# Side-chain replacements in a nanobody designed against Heteroconchia acylphosphatase

Target, acylphosphatase from Heteroconchia: MTDYPNYTDPSRFLSVDFEIVGLVQGVFFRKYALHAANKLGVTGWIKNTRTGGITGNIQGDKGRVALMKEWLCTVGSPQCVILACKFSNERELINLDHHHFTISPSDW

Starting nanobody (numbered sequentially along the chain): QLQLVESGGGLVQAGGSMRLSCAASGTLSPAAMGWHRQAPGKQRELVAKIFVDLTFYDDSVKGRFTISRDNTKNTVYLQMNSLKVEDTAVYYCAAATLERPGTLYWGQGTQVTVSS

Predicted complex (target, then binder):
Amino acid sequence: MTDYPNYTDPSRFLSVDFEIVGLVQGVFFRKYALHAANKLGVTGWIKNTRTGGITGNIQGDKGRVALMKEWLCTVGSPQCVILACKFSNERELINLDHHHFTISPSDW
Amino acid sequence: QLQLVESGGGLVQAGGSMRLSCAASGTLSPAAMGWHRQAPGKQRELVAKIFVDLTFYDDSVKGRFTISRDNTKNTVYLQMNSLKVEDTAVYYCAAATLERPGTLYWGQGTQVTVSS
Repeated sequence: MTDYPNYTDPSRFLSVDFEIVGLVQGVFFRKYALHAANKLGVTGWIKNTRTGGITGNIQGDKGRVALMKEWLCTVGSPQCVILACKFSNERELINLDHHHFTISPSDW
Repeated sequence: QLQLVESGGGLVQAGGSMRLSCAASGTLSPAAMGWHRQAPGKQRELVAKIFVDLTFYDDSVKGRFTISRDNTKNTVYLQMNSLKVEDTAVYYCAAATLERPGTLYWGQGTQVTVSS
């Protein structure tokens, strides 16, 4: 078996911010997101917004980030109603900024 | 752009088993799929859903129902065991896509009737 020379950045990760709009507070969304993030293998953070939505960041391997994006938009918690999801600030990383997925304290 | 077709419903005696199928077709690929049910005079309720290998079940069906998905056929299944009269309902397949996250796609429904 031969090894390929590594002429590309093999440690390339993605980081993306997200916002979820809908009936997503008071329905355990962040708890289920934490479980999903751990199972899908992404890091980052999630919190409630003052406007009734959810915001956060996910980081990891490109394929795993893609799966977590799908989960955030199509699954959520059992009692949630997802009306919209938005992703922004997508960028490549050499090193992860976050080593765990965490529920961040809200300002309220 | 996404069409869902259920099959497998019918009449079964209490304690029996039944398997529902839902085939997805069209230009969109469903990310999450699941089953809802609506009994006469009641609101439609989530029964089970699946995303990759992550599953959820309503408490009333845990241990009796199993959701699974065949990615090669883009088909989701609901195996219903130890059926009870209160499981009688129209069962609807549902799917969500990343392209339209606020939209659930629904099948036409299949009747499941459990007789005592």

The structures and binding effects described here, however plausible, were computed rather than measured.

## Round 1: K49R/L98F/P101Y

The K49R/L98F/P101Y variant was assessed first, and its predicted binding was on par with that of the starting design. In CDR2, Arg49 kept the lysine's hydrogen bond to the backbone of target Val75 and added one to Gly76. In CDR3, Phe98 extended the leucine's contacts to target Thr74, while Tyr101 reached target Ala84 and hydrogen-bonded to the Cys85 backbone. These extra contacts brought no net advantage, and the starting design was retained.

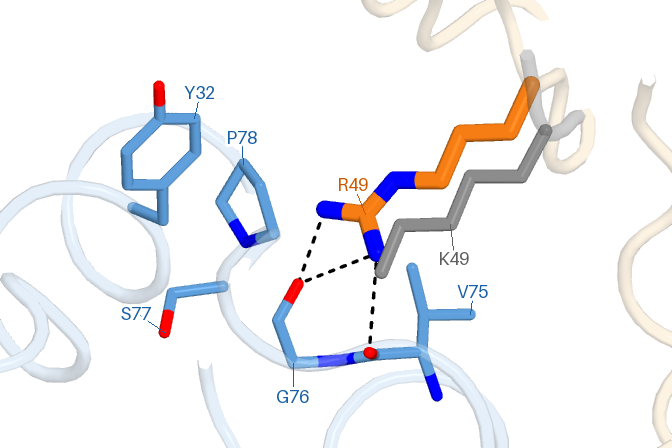
The K49R site with target Tyr32 and Val75 to Pro78, showing the old side chain in gray, the new one in orange and target residues in blue. Dashes in these pictures mark polar contacts in a single prediction; the description keeps to bonds found in a majority of the models.

## Round 2: A32D

For A32D, the prediction was much weaker binding. Ala32 of CDR1 had rested against target Thr74, whereas the aspartate variant could not be placed reliably on the target. A carboxylate is costly to remove from water, and this spot probably offered no compensating partner. Alanine stayed.

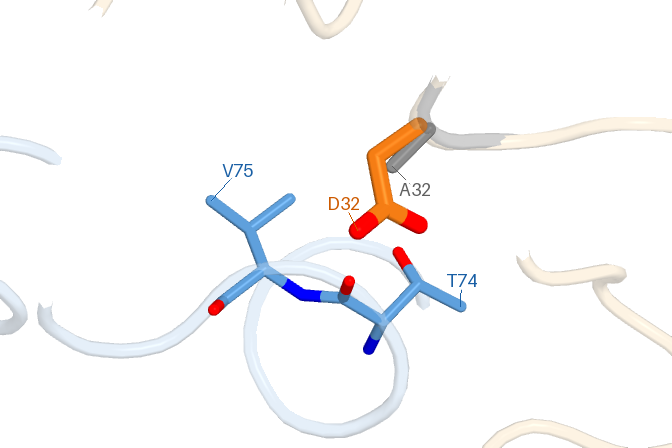
A32D superimposed on the earlier design's pose, beside target Thr74 and Val75.

## Round 3: A31H

Set against the best design so far, A31H was predicted to bind far more strongly. Ala31 of CDR1 had touched target Glu70 and Thr74. Histidine lay against target Leu67 and Glu70, hydrogen-bonding to the glutamate through both side chain and backbone. Nanobody Val52 also met target Leu67, although Pro101 drew away from target Cys73. A ring able to cover a leucine while donating a hydrogen bond to a carboxylate plausibly suited this stretch of helix. A31H was carried forward.

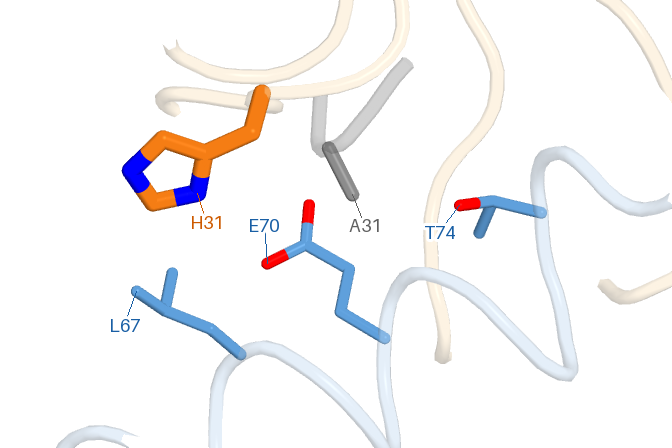
A31H with target Leu67, Glu70 and Thr74.

## Round 4: H31A/L54I/P101V

The variant assessed next was H31A/L54I/P101V, and its modelled binding was stronger than that of the A31H design. Restoring Ala31 gave up the hydrogen bonds to target Glu70 and left a contact with Thr74. Ile54 in CDR2 met the same target residues as leucine had: Ala36, Lys39 and Leu40. Val101 settled against Ala84 and Cys85 on a target strand that proline had only grazed.

The closer fit to the strand may have helped offset the loss of histidine, but the replacements were not tested separately. All three were carried forward.

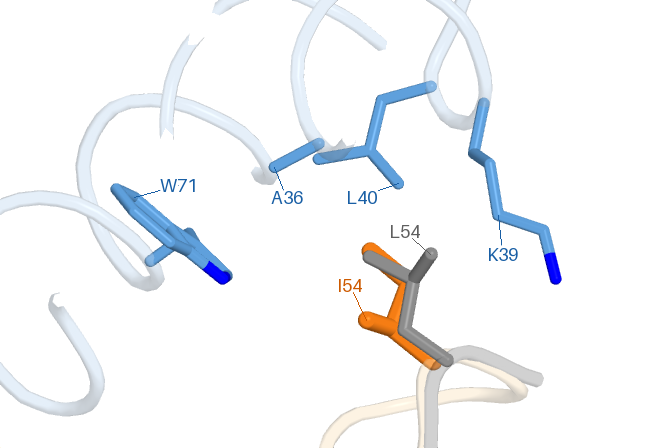
L54I with target Ala36, Lys39, Leu40 and Trp71.

## Round 5: A32D

For A32D in this new background, the computed verdict was again much worse. Nanobody Ala32 now only brushed target Thr74 and Val75, yet aspartate left the complex without a dependable model and was rejected. Even a lightly contacting position may lie too close to the target to accept a charge.

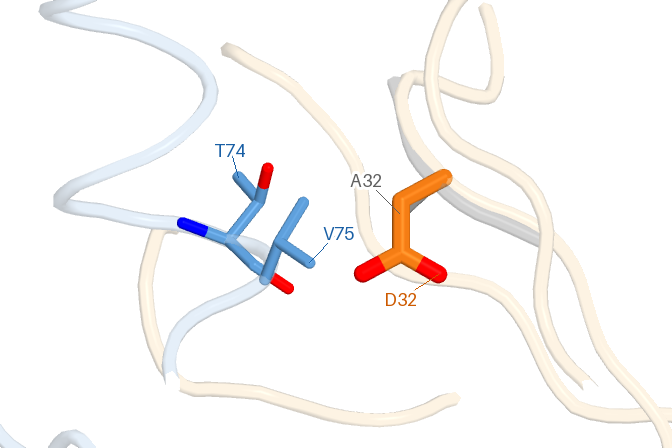
A32D overlaid on the earlier design's pose, near target Thr74 and Val75.

## Round 6: F51R

Compared with the best design so far, F51R was far inferior in predicted binding. Phe51 of CDR2 had covered a helical patch formed by target Leu67, Glu70, Trp71 and Val75. With arginine, no convincing arrangement emerged. Despite the nearby glutamate, the patch is largely nonpolar and probably favored an aromatic ring over a flexible cation. Phenylalanine was kept.

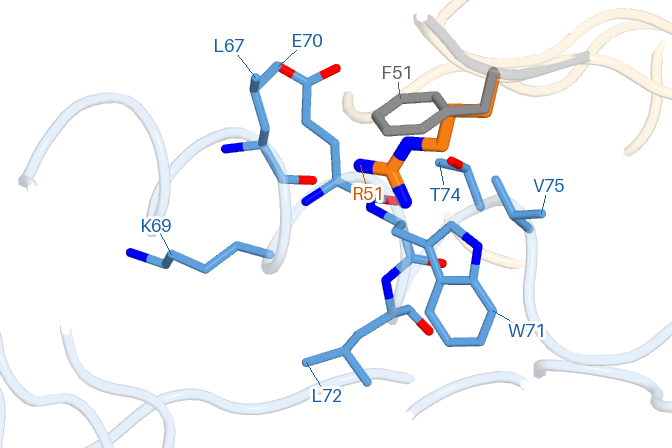
F51R placed in the earlier design's pose, with target residues including Leu67, Glu70, Trp71 and Val75.

## Round 7: K49Y/D53Y/F56L

This round assessed K49Y/D53Y/F56L, whose expected binding was much weaker than that of the best design so far. In CDR2, Lys49 had hydrogen-bonded to the backbone of target Val75 and Gly76, Asp53 had skimmed target Lys39, and Phe56 had leaned on target Tyr32 and Pro78. The variant had no trustworthy binding geometry and was dropped. Losing the lysine's bonds or the phenylalanine ring could have been responsible, but the effects could not be separated.

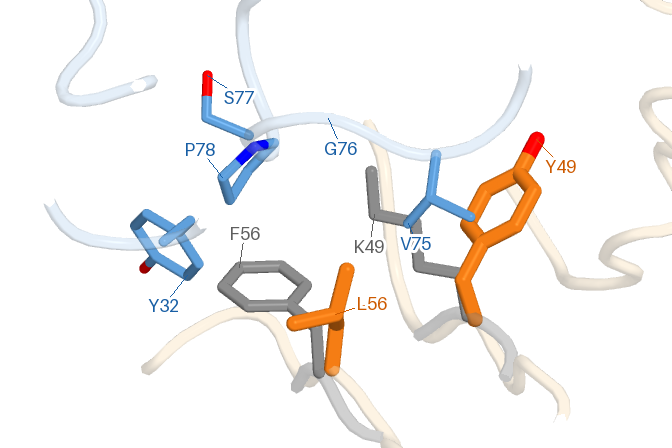
K49Y and F56L overlaid on the earlier design's pose, with target Tyr32 and Val75 to Pro78.

## Round 8: F51W

For F51W, the prediction was no appreciable difference. Tryptophan preserved the phenylalanine's contacts, reached target Leu40 and hydrogen-bonded to Glu70, which nanobody Ala31 now also touched. Meanwhile, nanobody Ile54 lost target Leu40, and Lys49 lost its packing against target Val75 and its bond to Gly76. The larger ring seemed to gain contacts at its neighbors' expense, and Phe51 remained.

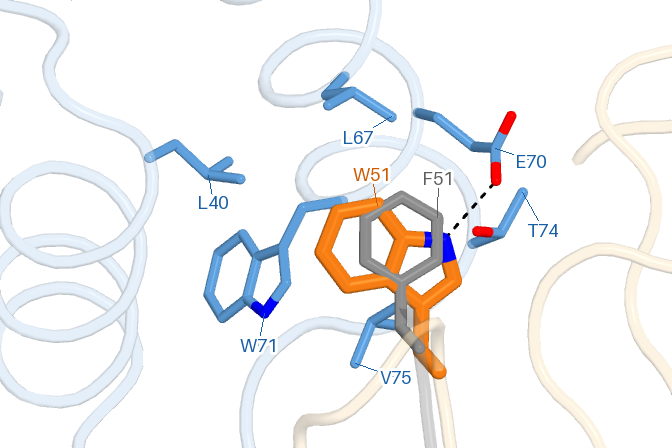
F51W among target Leu40, Leu67, Glu70, Trp71, Thr74 and Val75.

## Round 9: K49M

When K49M was set against the best design so far, its computed binding proved far inferior. Nanobody Lys49 had touched target Val75 and bonded to the backbone there and at Gly76; the methionine variant could not be positioned with confidence. Methionine has a similar reach but lacks the ammonium group, suggesting that charged hydrogen bonds to the backbone carbonyls at the helix end mattered more than nonpolar contact. Lysine was retained.

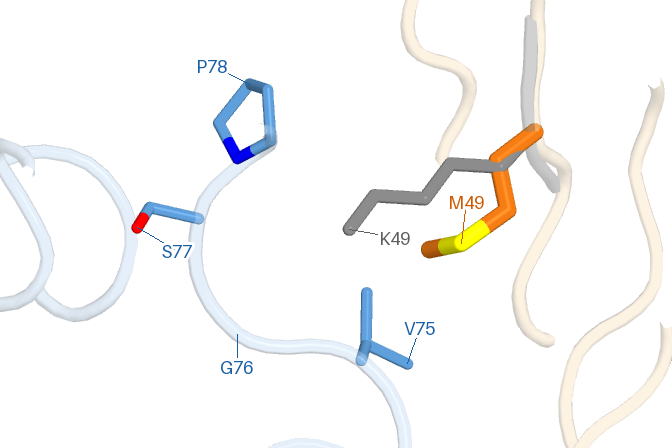
K49M superimposed on the earlier design's pose, beside target Val75, Gly76, Ser77 and Pro78.

## Round 10: L98N/V101Y

Here L98N/V101Y was assessed, and its predicted binding was much weaker than that of the best design so far. Nanobody Leu98 had lain across target Glu70, Cys73 and Thr74, and Val101 against target Ala84 and Cys85. The variant gave no reliable complex and was set aside. Tyr101 had been tolerated in round 1, so the polar Asn98, or this particular combination, may have been the difficulty.

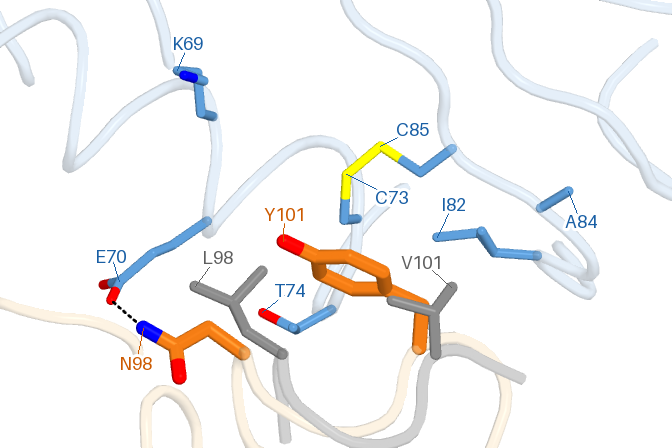
L98N and V101Y with target residues including Glu70, Cys73, Thr74, Ala84 and Cys85.

## Round 11: V101T

For V101T, the modelled outcome was much worse. Threonine kept the valine's contact with target Ala84 but lost that with Cys85. Because the two side chains are nearly alike in shape, the penalty probably came from putting a hydroxyl where a methyl group had met the strand. Valine stayed.

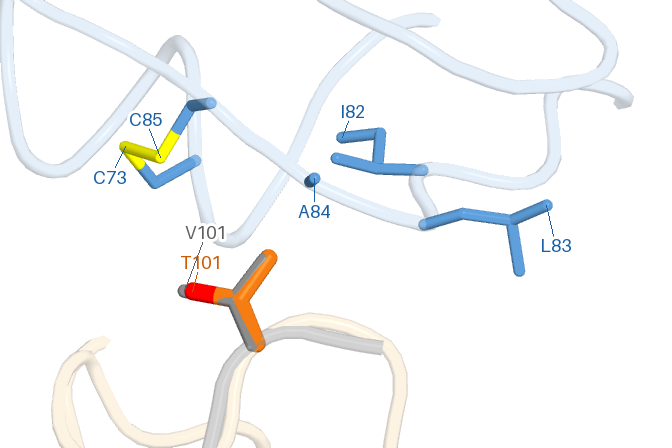
V101T with target Cys73 and Ile82 to Cys85.

## Round 12: K49F/D53T/I54L

Against the best design so far, K49F/D53T/I54L was predicted to be far inferior. No credible bound orientation was obtained, and the variant was discarded. In the nanobody, Asp53 had made only glancing contact with target Lys39, and Leu54 had been accommodated in the starting design. Phe49, however, could not supply the lysine's hydrogen bonds to the target backbone, a likely liability given K49M, although it was not isolated here.

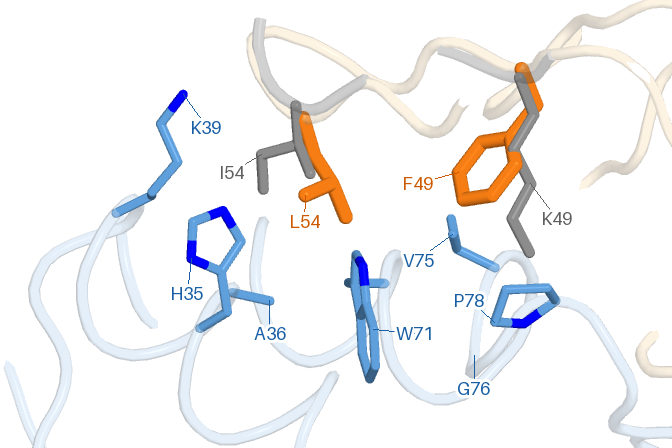
K49F and I54L placed in the earlier design's pose, with target residues including Ala36, Lys39, Val75 and Gly76.

## Round 13: A32L/G102V

The A32L/G102V variant was examined next, and its computed binding was much weaker than that of the best design so far. Nanobody Ala32 had scarcely met target Thr74 and Val75, and Gly102 of CDR3 had just reached target Ile82 and Leu83. Enlarging both left the binding mode uncertain, and neither replacement was kept. Leucine may have crowded the target helix, or valine may have disfavored a loop conformation open to glycine.

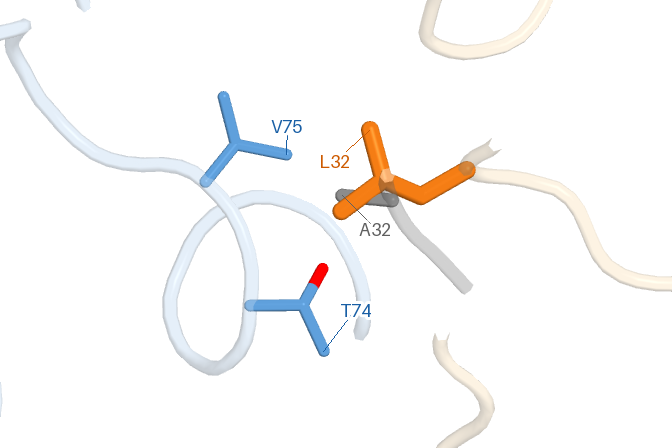
A32L beside target Thr74 and Val75.

## Round 14: S29R/L98A

For S29R/L98A, the prediction was stronger binding. Ser29 of CDR1 had made no lasting contact, whereas Arg29 formed a salt bridge with target Glu70. Ala98 gave up the leucine's packing and only brushed target Glu70 and Thr74. Elsewhere, nanobody Lys49 lost its bond to target Gly76, and Phe56 its contact with target Tyr32.

The new charge pair may have outweighed these losses, perhaps helped by a smaller residue near the glutamate, but neither replacement was tested alone. Both were carried forward.

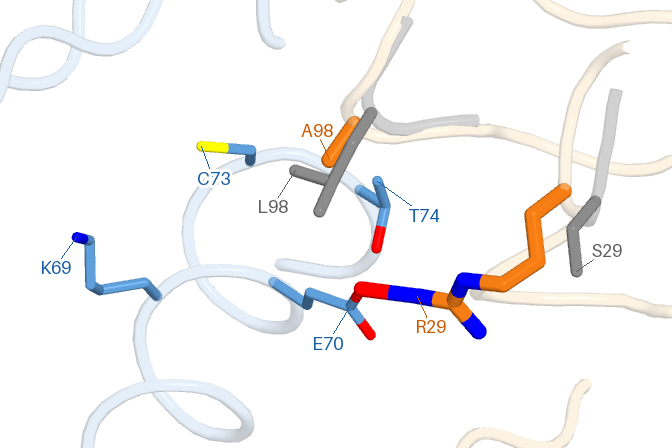
S29R and L98A with target Lys69, Glu70, Cys73 and Thr74.

## Round 15: F56V/A96H

Set against the design now carrying S29R/L98A, F56V/A96H was far inferior in expected binding. Nanobody Val56 kept the phenylalanine's contact with target Pro78 and added Tyr32, while His96 in CDR3 touched target Thr74 as alanine had. The contacts did not explain the decline. Neither replacement was adopted.

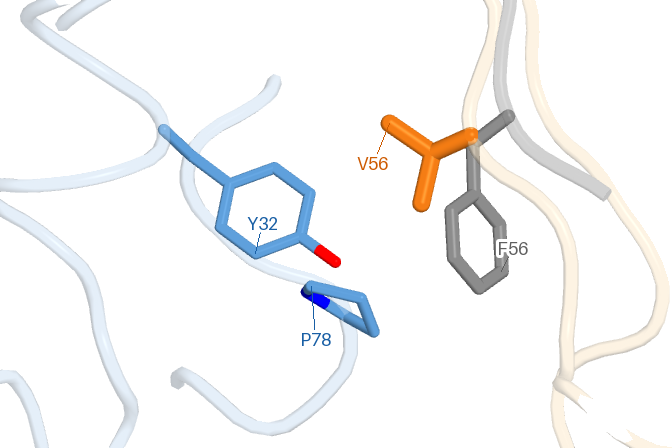
F56V with target Tyr32 and Pro78.

## Round 16: A31S/A98K/V101P

The variant assessed here was A31S/A98K/V101P, and its predicted binding was much weaker than that of the best design so far. Nanobody Ser31 added hydrogen bonds to target Glu70 and Thr74, and Gly102 gained a backbone hydrogen bond with target Ile82. Lys98 stayed as peripheral as alanine, forming no salt bridge, and Pro101 kept target Cys85 but lost Ala84. Poorer strand packing or the cost of burying polar groups may have outweighed the added bonds. The variant was not retained.

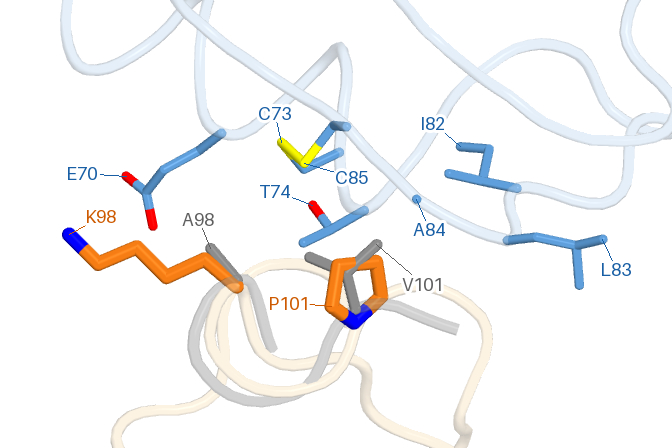
A98K and V101P with target Glu70, Cys73, Thr74 and Ile82 to Cys85.

## The resulting design: S29R/L54I/L98A/P101V

The best design overall came from round 14. It differed from the start by S29R/L54I/L98A/P101V and was predicted to bind far more strongly, through a confidently modelled interface.

Final nanobody: QLQLVESGGGLVQAGGSMRLSCAASGTLRPAAMGWHRQAPGKQRELVAKIFVDITFYDDSVKGRFTISRDNTKNTVYLQMNSLKVEDTAVYYCAAATAERVGTLYWGQGTQVTVSS

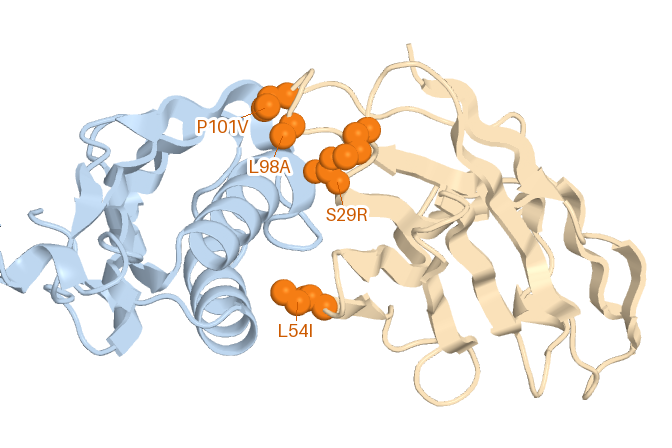
The whole final complex, with the target in pale blue, the nanobody in pale orange and side chains that differ from the start as orange spheres.

## What the predictions favored

The predictions favored an interface anchored by CDR2. Nanobody position 51 called for an aromatic ring over target Leu67, Glu70, Trp71 and Val75, with phenylalanine and tryptophan about equal. Position 49 called for a positively charged hydrogen-bond donor to the backbone of target Val75; lysine served, and arginine was tolerated in combination. Nonpolar contacts flanked these anchors, with Ile54 against target Ala36, Lys39 and Leu40, and both Phe56 and framework Leu46 against target Pro78.

In CDR3, the preference at position 101 was for nonpolar valine against target Ala84 and Cys85, while position 98 could shrink to alanine when Arg29 was present. Engaging target Glu70 from CDR1 accompanied improvement, whether through His31 alone or Arg29 together with Ala98. Alanines at nanobody positions 31, 32 and 96 surrounded target Thr74.

The clearest replacements to avoid were aspartate at 32, methionine at 49, arginine at 51 and threonine at 101, each of which sharply weakened predicted binding on its own. Bulkier residues at 32, 96 and 102 and aromatics at 49 were also disfavored, though they were tested only in combinations. Extra contacts alone were a poor guide: the predictions favored keeping nonpolar patches covered by nonpolar side chains and giving charged groups a specific partner.